A leucine on one helix of riboflavin kinase, the target, lay ringed by the light-chain loops of an antibody Fv. The heavy chain of this binder faced a second helix, rich in lysine and arginine, and the strands beside it. Every structure described here was generated by a model, and every effect on binding was predicted from those structures rather than measured.

Target sequence: MGIRLSGCVIHGDKRGRKLGFPTANLSIAPGVELPPDGVYSCIVWLPGQTTHHGATASVGNNPTFDDVKERRVEIYIHDFDGTLYGHELNICLLTRLRDMRRFSGLDDLTGQTERDVAQSRAMLAHHALTGLLP

Starting Fv: VH: QVQLVQSGAEVKKPGASVKVSCKASGYTFTDYYMNWMRQAPGQGLEWMGWINPDWSVKTYADKFQGRVTFTLDTSISTAYMELSRLRSDDTAVYYCAREGKYENYFDYWGQGTLVTVSS VL: DVVMTQSPLSLPVTLGQPASISCRSSQSLLHRYGKTYLHWYLQKPGQSPQLLIYLGSNRASGVPDRFSGSGSGTDFTLKISRVEAEDVGVYYCMQAVYWPYTFGQGTKLEIK

Predicted complex (target, then binder):
């Protein structure tokens, strides 16, 4: 079920924090195969926990960062308000919701983020995810 | 106290490149977007783009796309702006400015770096 | 790009008199969460710009209360109730809801 990934939290997204959607940015080891770029419905396990949280993730490369080969995974953990910097997260990407796209501004970004999170929550409500382990 | 200190004035010939540094102190460098602006002599302010120090994620104004590069060195809390294929109309004072933590105003600005492009 | 239009471009004022600067945007600056992303900066002679007003009407730290910002949507005004010598400089409005961010042309305030 889904695509399993793990990585260390290196920072949160400052744009998301300003809009009420703080994100964790994961450092994924070089050579790990990532799924196609896009926005995903996913679940995440916090360090030392066997119960999961719902989440919304974006997977993508920064096209303006030519010298860096690291893939980027940004995660908004639903209904979570804590710090994860320096901790390792285990995630499972479930459903790809859309392609990555450019935004015309802050209002456009906010509206799309709201829709992504709503869609992710809806998809997670339809899955039988009880008892899944990291 | 928050401070942004930029590199000194530069004189360049057309076709060259320039790299302006902006050293930050008094705050956590990776918590804030850094923005770049320029101001041609006797003219208004022009936004060039921003960089998020967290991931080096960048946005360039379309006018500068293909000629400008933002980089950074987080170990010394320094942002860089490089502008290539310089023309005489690139003569300007270049500014770095910190974007606010909670809102997108520019609350602290560097002192400016004059770049003069002349043959 | 969103065009920001300031009026007047040159504003000579007698000390102690009020001043008013208009800023108009080609598109609404209202964000769906109710904030208006219009900021004002002052660039004093020979200095870097400094934040004056943010989100349409909020004074930045250390800005005297003789400065006020108002307006909504596309039409904005910066007012100085009593101009002092230290207020000389160029005033810029900036929209920050659309990318790229864009500035007005500037209004040069001078004491006559």
């Amino acid at each position: 079920m889904g695509i399993r990934l793990s990585g260390c939290v290196i920072h949160g997204d400052k744009r998301g924090r300003k809009l009420g959607f703080p994100t964790a940015n994961l450092s994924i080891a070089p050579g790990v195969e990532l799924p196609p770029d896009g926005v995903y419905s996913c679940i995440v396990w916090l360090p030392g926990q066997t119960t999961h949280h719902g989440a919304t993730a974006s997977v993508g490369n920064n096209p303006t960062f030519d010298d860096v080969k690291e893939r980027r995974v940004e995660i908004y953990i639903h209904d979570f308000d804590g710090t994860l910097y320096g901790h390792e997260l285990n995630i499972c990407l479930l459903t790809r919701l859309r392609d990555m796209r450019r935004f015309s501004g802050l209002d456009d970004l906010t509206g799309q983020t709201e829709r992504d999170v709503a869609q992710s929550r809806a998809m997670l409500a339809h899955h039988a995810l009880t008892g899944l382990l990291p | 106290q928050v401070q942004l200190v930029q590199s000194g004035a530069e004189v360049k010939k057309p076709g060259a490149s320039v790299k302006v540094s902006c050293k930050a102190s008094g705050y956590t460098f990776t918590d804030y977007y850094m923005n770049w602006m320029r101001q041609a002599p006797g003219q208004g302010l022009e936004w060039m783009g921003w960089i998020n120090p967290d991931w080096s994620v960048k946005t360039y104004a379309d006018k500068f796309q293909g000629r400008v590069t933002f980089t950074l060195d987080t170990s010394i809390s320094t942002a860089y702006m490089e502008l290539s294929r310089l023309r005489s109309d690139d003569t300007a004072v270049y500014y770095c400015a910190r974007e606010g933590k909670y809102e997108n105003y520019f609350d602290y600005w560097g002192q400016g770096t004059l770049v003069t492009v002349s043959s | 790009d969103v065009v920001m239009t300031q009026s007047p471009l040159s504003l000579p004022v007698t000390l102690g008199q009020p001043a008013s600067i208009s800023c108009r945007s080609s598109q609404s600056l209202l964000h769906r969460y109710g904030k208006t992303y219009l900021h004002w900066y002052l660039q004093k002679p020979g200095q870097s710009p400094q934040l004056l007003i943010y989100l349409g009407s909020n004074r930045a730290s250390g800005v005297p209360d003789r400065f006020s910002g108002s307006g909504s949507g596309t039409d904005f005004t910066l007012k100085i109730s009593r101009v002092e010598a230290e207020d000389v400089g160029v005033y810029y409005c900036m929209q920050a809801v659309y990318w790229p961010y864009t500035f007005g042309q500037g209004t040069k305030l001078e004491i006559k």

The prefixes H: and L: mark the binder's heavy and light chains, each numbered sequentially, and unprefixed residues, such as that leucine, L106, belong to the target. Each trial was built on and compared with the baseline, the best design up to that point.

Trial 1 made the mutation L:V97L in CDR-L3, where the valine had formed a backbone-to-backbone hydrogen bond with L106. For this mutation, the predicted binding verdict was favorable, and it entered the baseline. The leucine kept the hydrogen bond and also rested against D107, probably because its extra carbon gave it the reach.

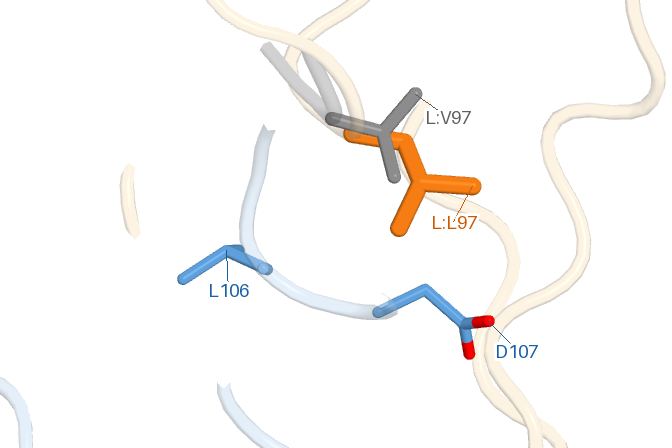
L:V97L beside L106 and D107, with the old side chain in gray, the new one in orange and target residues in blue. Each close-up shows one of several predicted models, with close polar atoms joined by dashes; only those that persist from model to model count as bonds in the text.

Trial 2 tested H:D54E in CDR-H2, where the aspartate had touched H11 and formed a salt bridge with K14. Introduced into the binder, it gave a predicted affinity that was about the same, and the baseline stood. Glutamate kept the bridge and added a hydrogen bond to H11, but either acid apparently served this spot equally well.

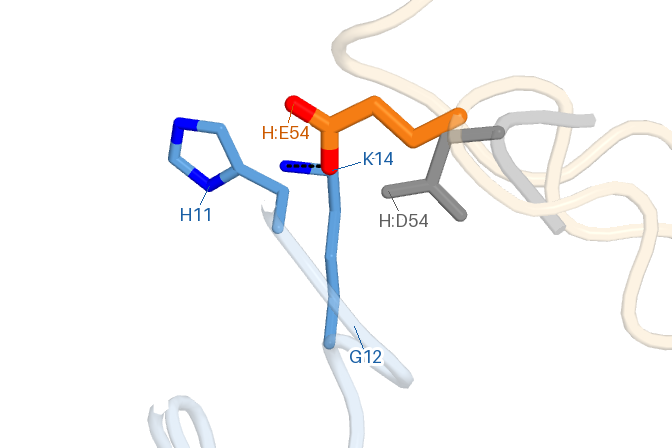
H:D54E with H11, G12 and K14.

Trial 3 placed H:N104M in CDR-H3, replacing an asparagine that had only grazed L106. With methionine present, the binder's modelled hold on the target loosened, so it was dropped. The new side chain found no lasting contact, the binder shifted, and H:W50 came away from R15. A nonpolar group may have been a poor match for the charged surroundings.

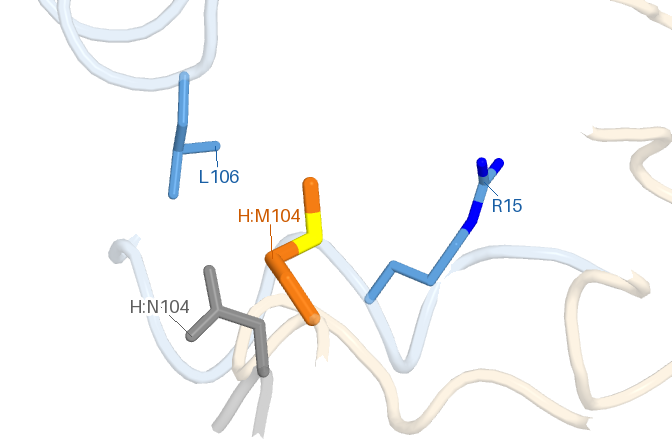
H:N104M with R15 and L106.

Trial 4 made L:L97H, exchanging the leucine that lay against D107 and bonded to the L106 backbone. The computed verdict on binding was strongly unfavorable, and leucine stayed. Histidine made the same contacts, so these did not explain the result. Its rigid, polar ring may have fitted less comfortably than an aliphatic side chain.

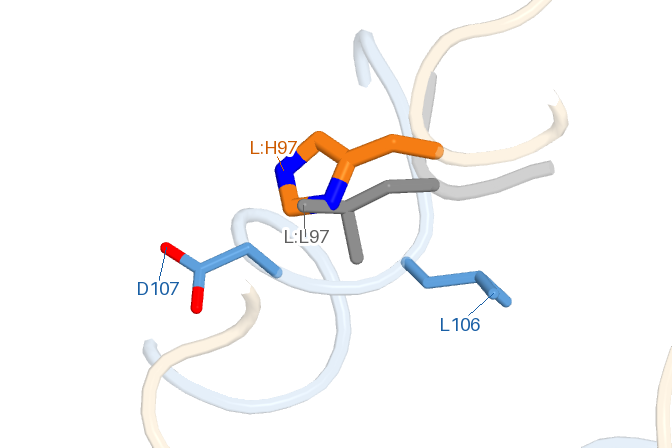
L:L97H with L106 and D107.

Trial 5 tried H:N104Q at the asparagine that skimmed L106. Once in the binder, it gave a slightly improved predicted affinity and was carried forward. Glutamine lay against R15 and L106 and hydrogen-bonded to R15, although H:E99 and H:G100 lost their bonds to K18. It plausibly combined the length that asparagine lacked with the polar tip that methionine lacked.

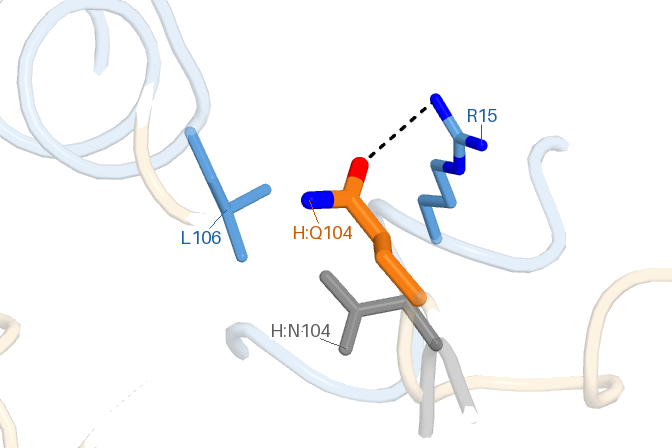
H:N104Q with R15 and L106.

Trial 6 introduced L:W99T in CDR-L3. The tryptophan had covered F103, S104, G105, L106 and L109, with a backbone-to-backbone hydrogen bond to S104. With threonine there, the hold was predicted to loosen greatly, and the baseline was kept. The binder could not be placed reliably on the target, which suggested that a small side chain could not replace the broad indole ring as an anchor.

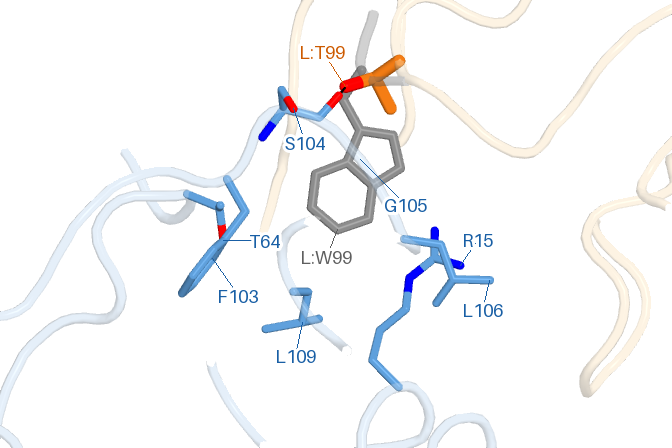
L:W99T with F103, S104, G105, L106 and L109 among the surrounding target residues.

Trial 7 made H:K58T in CDR-H2, where the lysine had formed a salt bridge with D67. Here the predicted binding verdict was favorable, and threonine joined the baseline. It had no persistent partner on the target, so the contacts left the gain unexplained. One possibility was that shedding a positive charge helped near a largely basic patch.

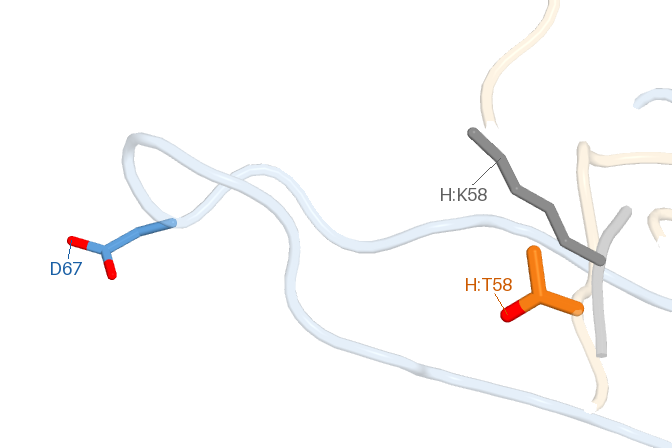
H:K58T with D67.

Trial 8 tested H:K101S in CDR-H3, at a lysine that had only brushed K14. Built into the binder, it left the computed affinity essentially conserved and was not retained. Serine made no stable contact, while elsewhere H:D31 gained a salt bridge to K14 and H:E103 lost one to K18. Those changes may have offset each other.

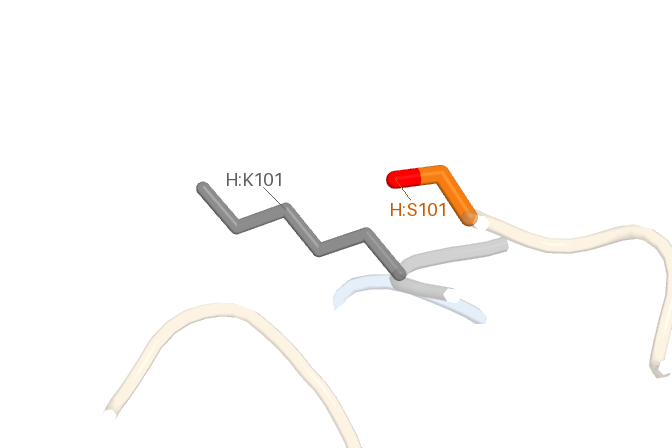
H:K101S, with no target residue near enough to be drawn.

Trial 9 combined H:W55Q in CDR-H2 with L:H31N in CDR-L1. The tryptophan had leaned on I10 and R72, and the histidine had contacted L106, D107 and T110, hydrogen-bonding to the last. With both mutations present, the expected hold was far looser, and neither was kept. No dependable bound arrangement emerged. Losing the packing of either ring could have been responsible, and the trial did not separate them.

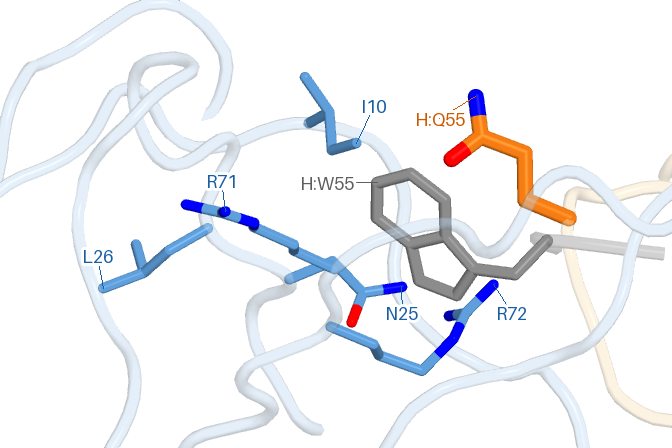
H:W55Q with I10, N25, L26, R71 and R72.

Trial 10 made H:K101W, again replacing the lysine at the edge of K14. The modelled verdict on binding was neutral, leaving the baseline unchanged. Tryptophan lay along K14 and K18, but H:W50 lost touch with R15, H:W55 with R72, and H:E103 no longer nestled against K18. The bulky ring seemed to redistribute packing without a net benefit.

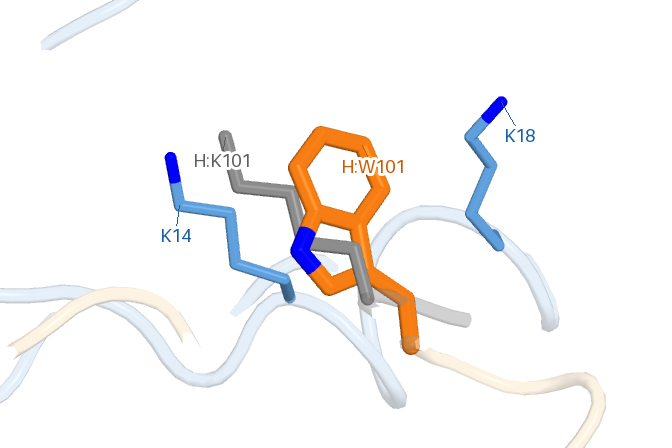
H:K101W with K14 and K18.

Trial 11 paired H:V57G, at a CDR-H2 valine that had touched R72, with H:K101D, at the lysine near K14. Introduced together, they gave an improved predicted affinity, and both entered the baseline. Glycine had no steady partner, whereas aspartate formed a salt bridge with K18. Charge complementarity would explain why serine and tryptophan had made little difference at H:101, but glycine might also have relaxed its loop, and neither mutation was tested alone.

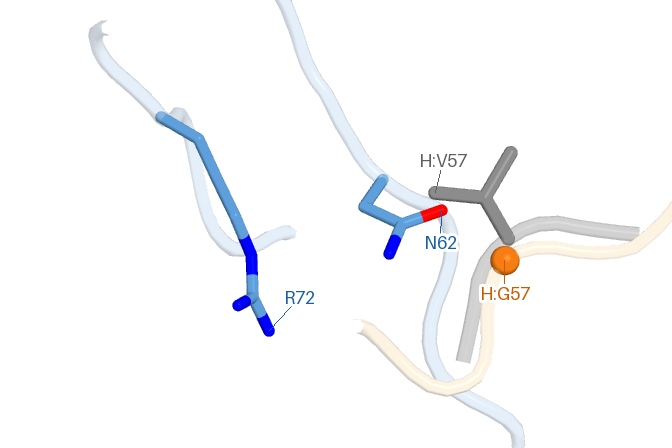
H:V57G with N62 and R72.

Trial 12 made L:R32L in CDR-L1. The arginine had stretched across D107, T110 and G111 and formed salt bridges with D107 and E114, despite the nearby positive charge of R115. With leucine in its place, the predicted hold weakened sharply, and arginine stayed. Leucine retained only a backbone hydrogen bond to D107 and contact with T110. The lost salt bridges probably outweighed any relief from repulsion.

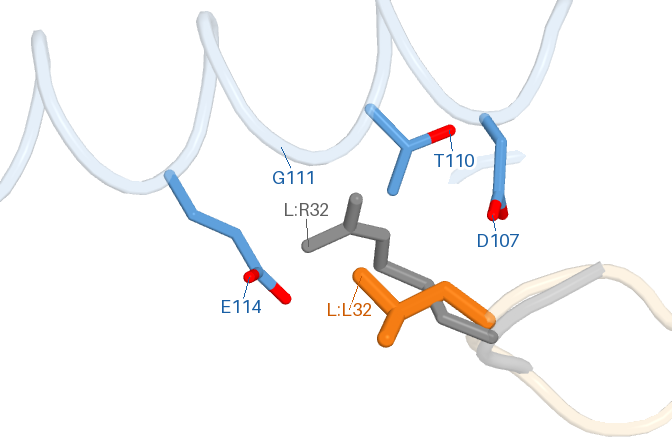
L:R32L with D107, T110, G111 and E114.

Trial 13 tested H:Y33E in CDR-H1, where the tyrosine had rested on R15. For this exchange the computed binding verdict was neutral, so the baseline kept tyrosine. Glutamate formed a salt bridge with R15, while H:Q104 stopped packing against that arginine and H:D62 lost its bridge to R102. The new ion pair apparently repaid about what was given up.

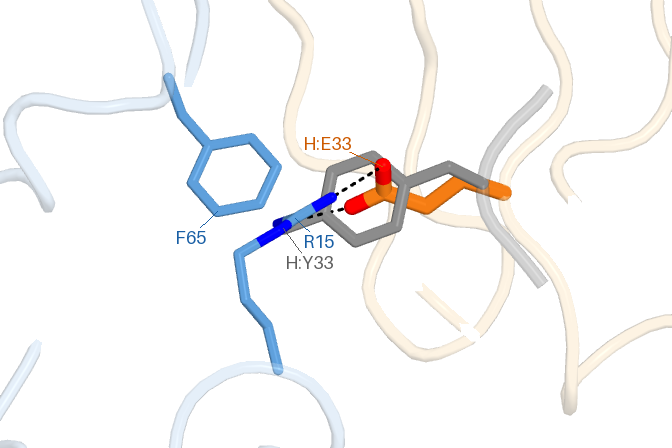
H:Y33E with R15 and F65.

Trial 14 made L:H31L, replacing the histidine that sat against L106, D107 and T110 and hydrogen-bonded to T110. Placed in the binder, it gave a severely compromised predicted affinity and was discarded. Leucine still touched L106 and D107 but lost T110, and neighboring L:R32 lost its hydrogen bonds and packing with D107. The histidine therefore seemed both to grip the helix and to position its own loop.

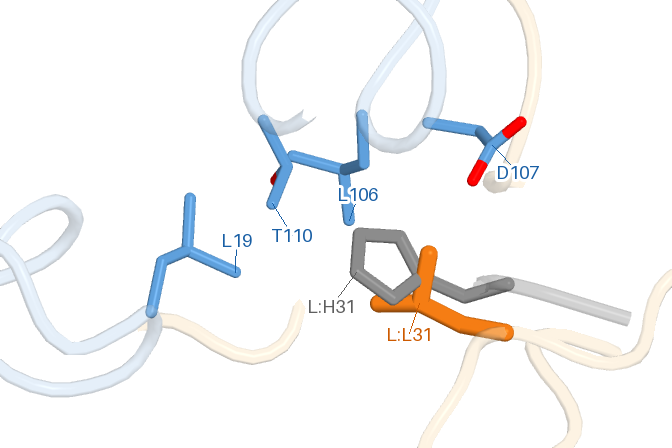
L:H31L with L19, L106, D107 and T110.

The best design overall was the baseline set in trial 11, carrying H:V57G, H:K58T, H:K101D, H:N104Q and L:V97L. It was predicted to bind far better than the starting Fv, and its interface was modelled with confidence.

Final Fv: VH: QVQLVQSGAEVKKPGASVKVSCKASGYTFTDYYMNWMRQAPGQGLEWMGWINPDWSGTTYADKFQGRVTFTLDTSISTAYMELSRLRSDDTAVYYCAREGDYEQYFDYWGQGTLVTVSS VL: DVVMTQSPLSLPVTLGQPASISCRSSQSLLHRYGKTYLHWYLQKPGQSPQLLIYLGSNRASGVPDRFSGSGSGTDFTLKISRVEAEDVGVYYCMQALYWPYTFGQGTKLEIK

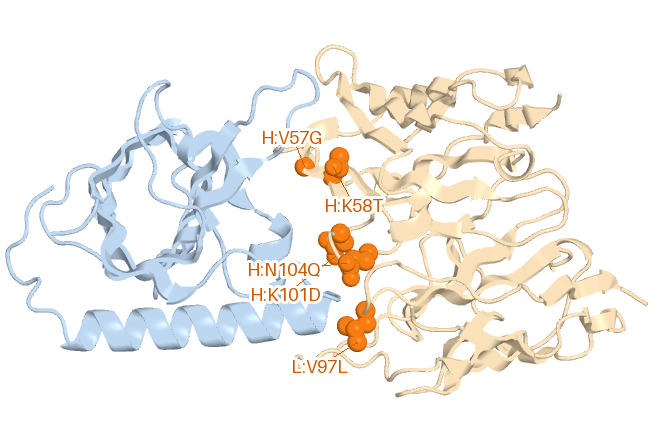
The whole final complex, with the target in pale blue, the binder in pale orange and side chains that differ from the start as orange spheres.

Taken together, the predictions favored a binder whose light chain gripped the helix bearing L106 and the loop leading into it. That called for a large aromatic at L:99 to cover the loop, a histidine at L:31 to hydrogen-bond with T110, and an arginine at L:32 to pair with D107 and E114. At L:97, leucine was preferred to valine. The changes to avoid were shrinking L:W99, putting leucine at L:31 or L:32, and putting histidine at L:97.

On the heavy chain, the predictions favored acidic and polar side chains facing K14, R15 and K18. Glutamine at H:104 had a slight edge, while methionine there was a liability. Aspartate at H:101 was favored in company with glycine at H:57, and threonine was preferred to lysine at H:58. H:54 accepted either acid, and H:33 either tyrosine or glutamate. H:W55 was safest left in place, although its own contribution was never isolated.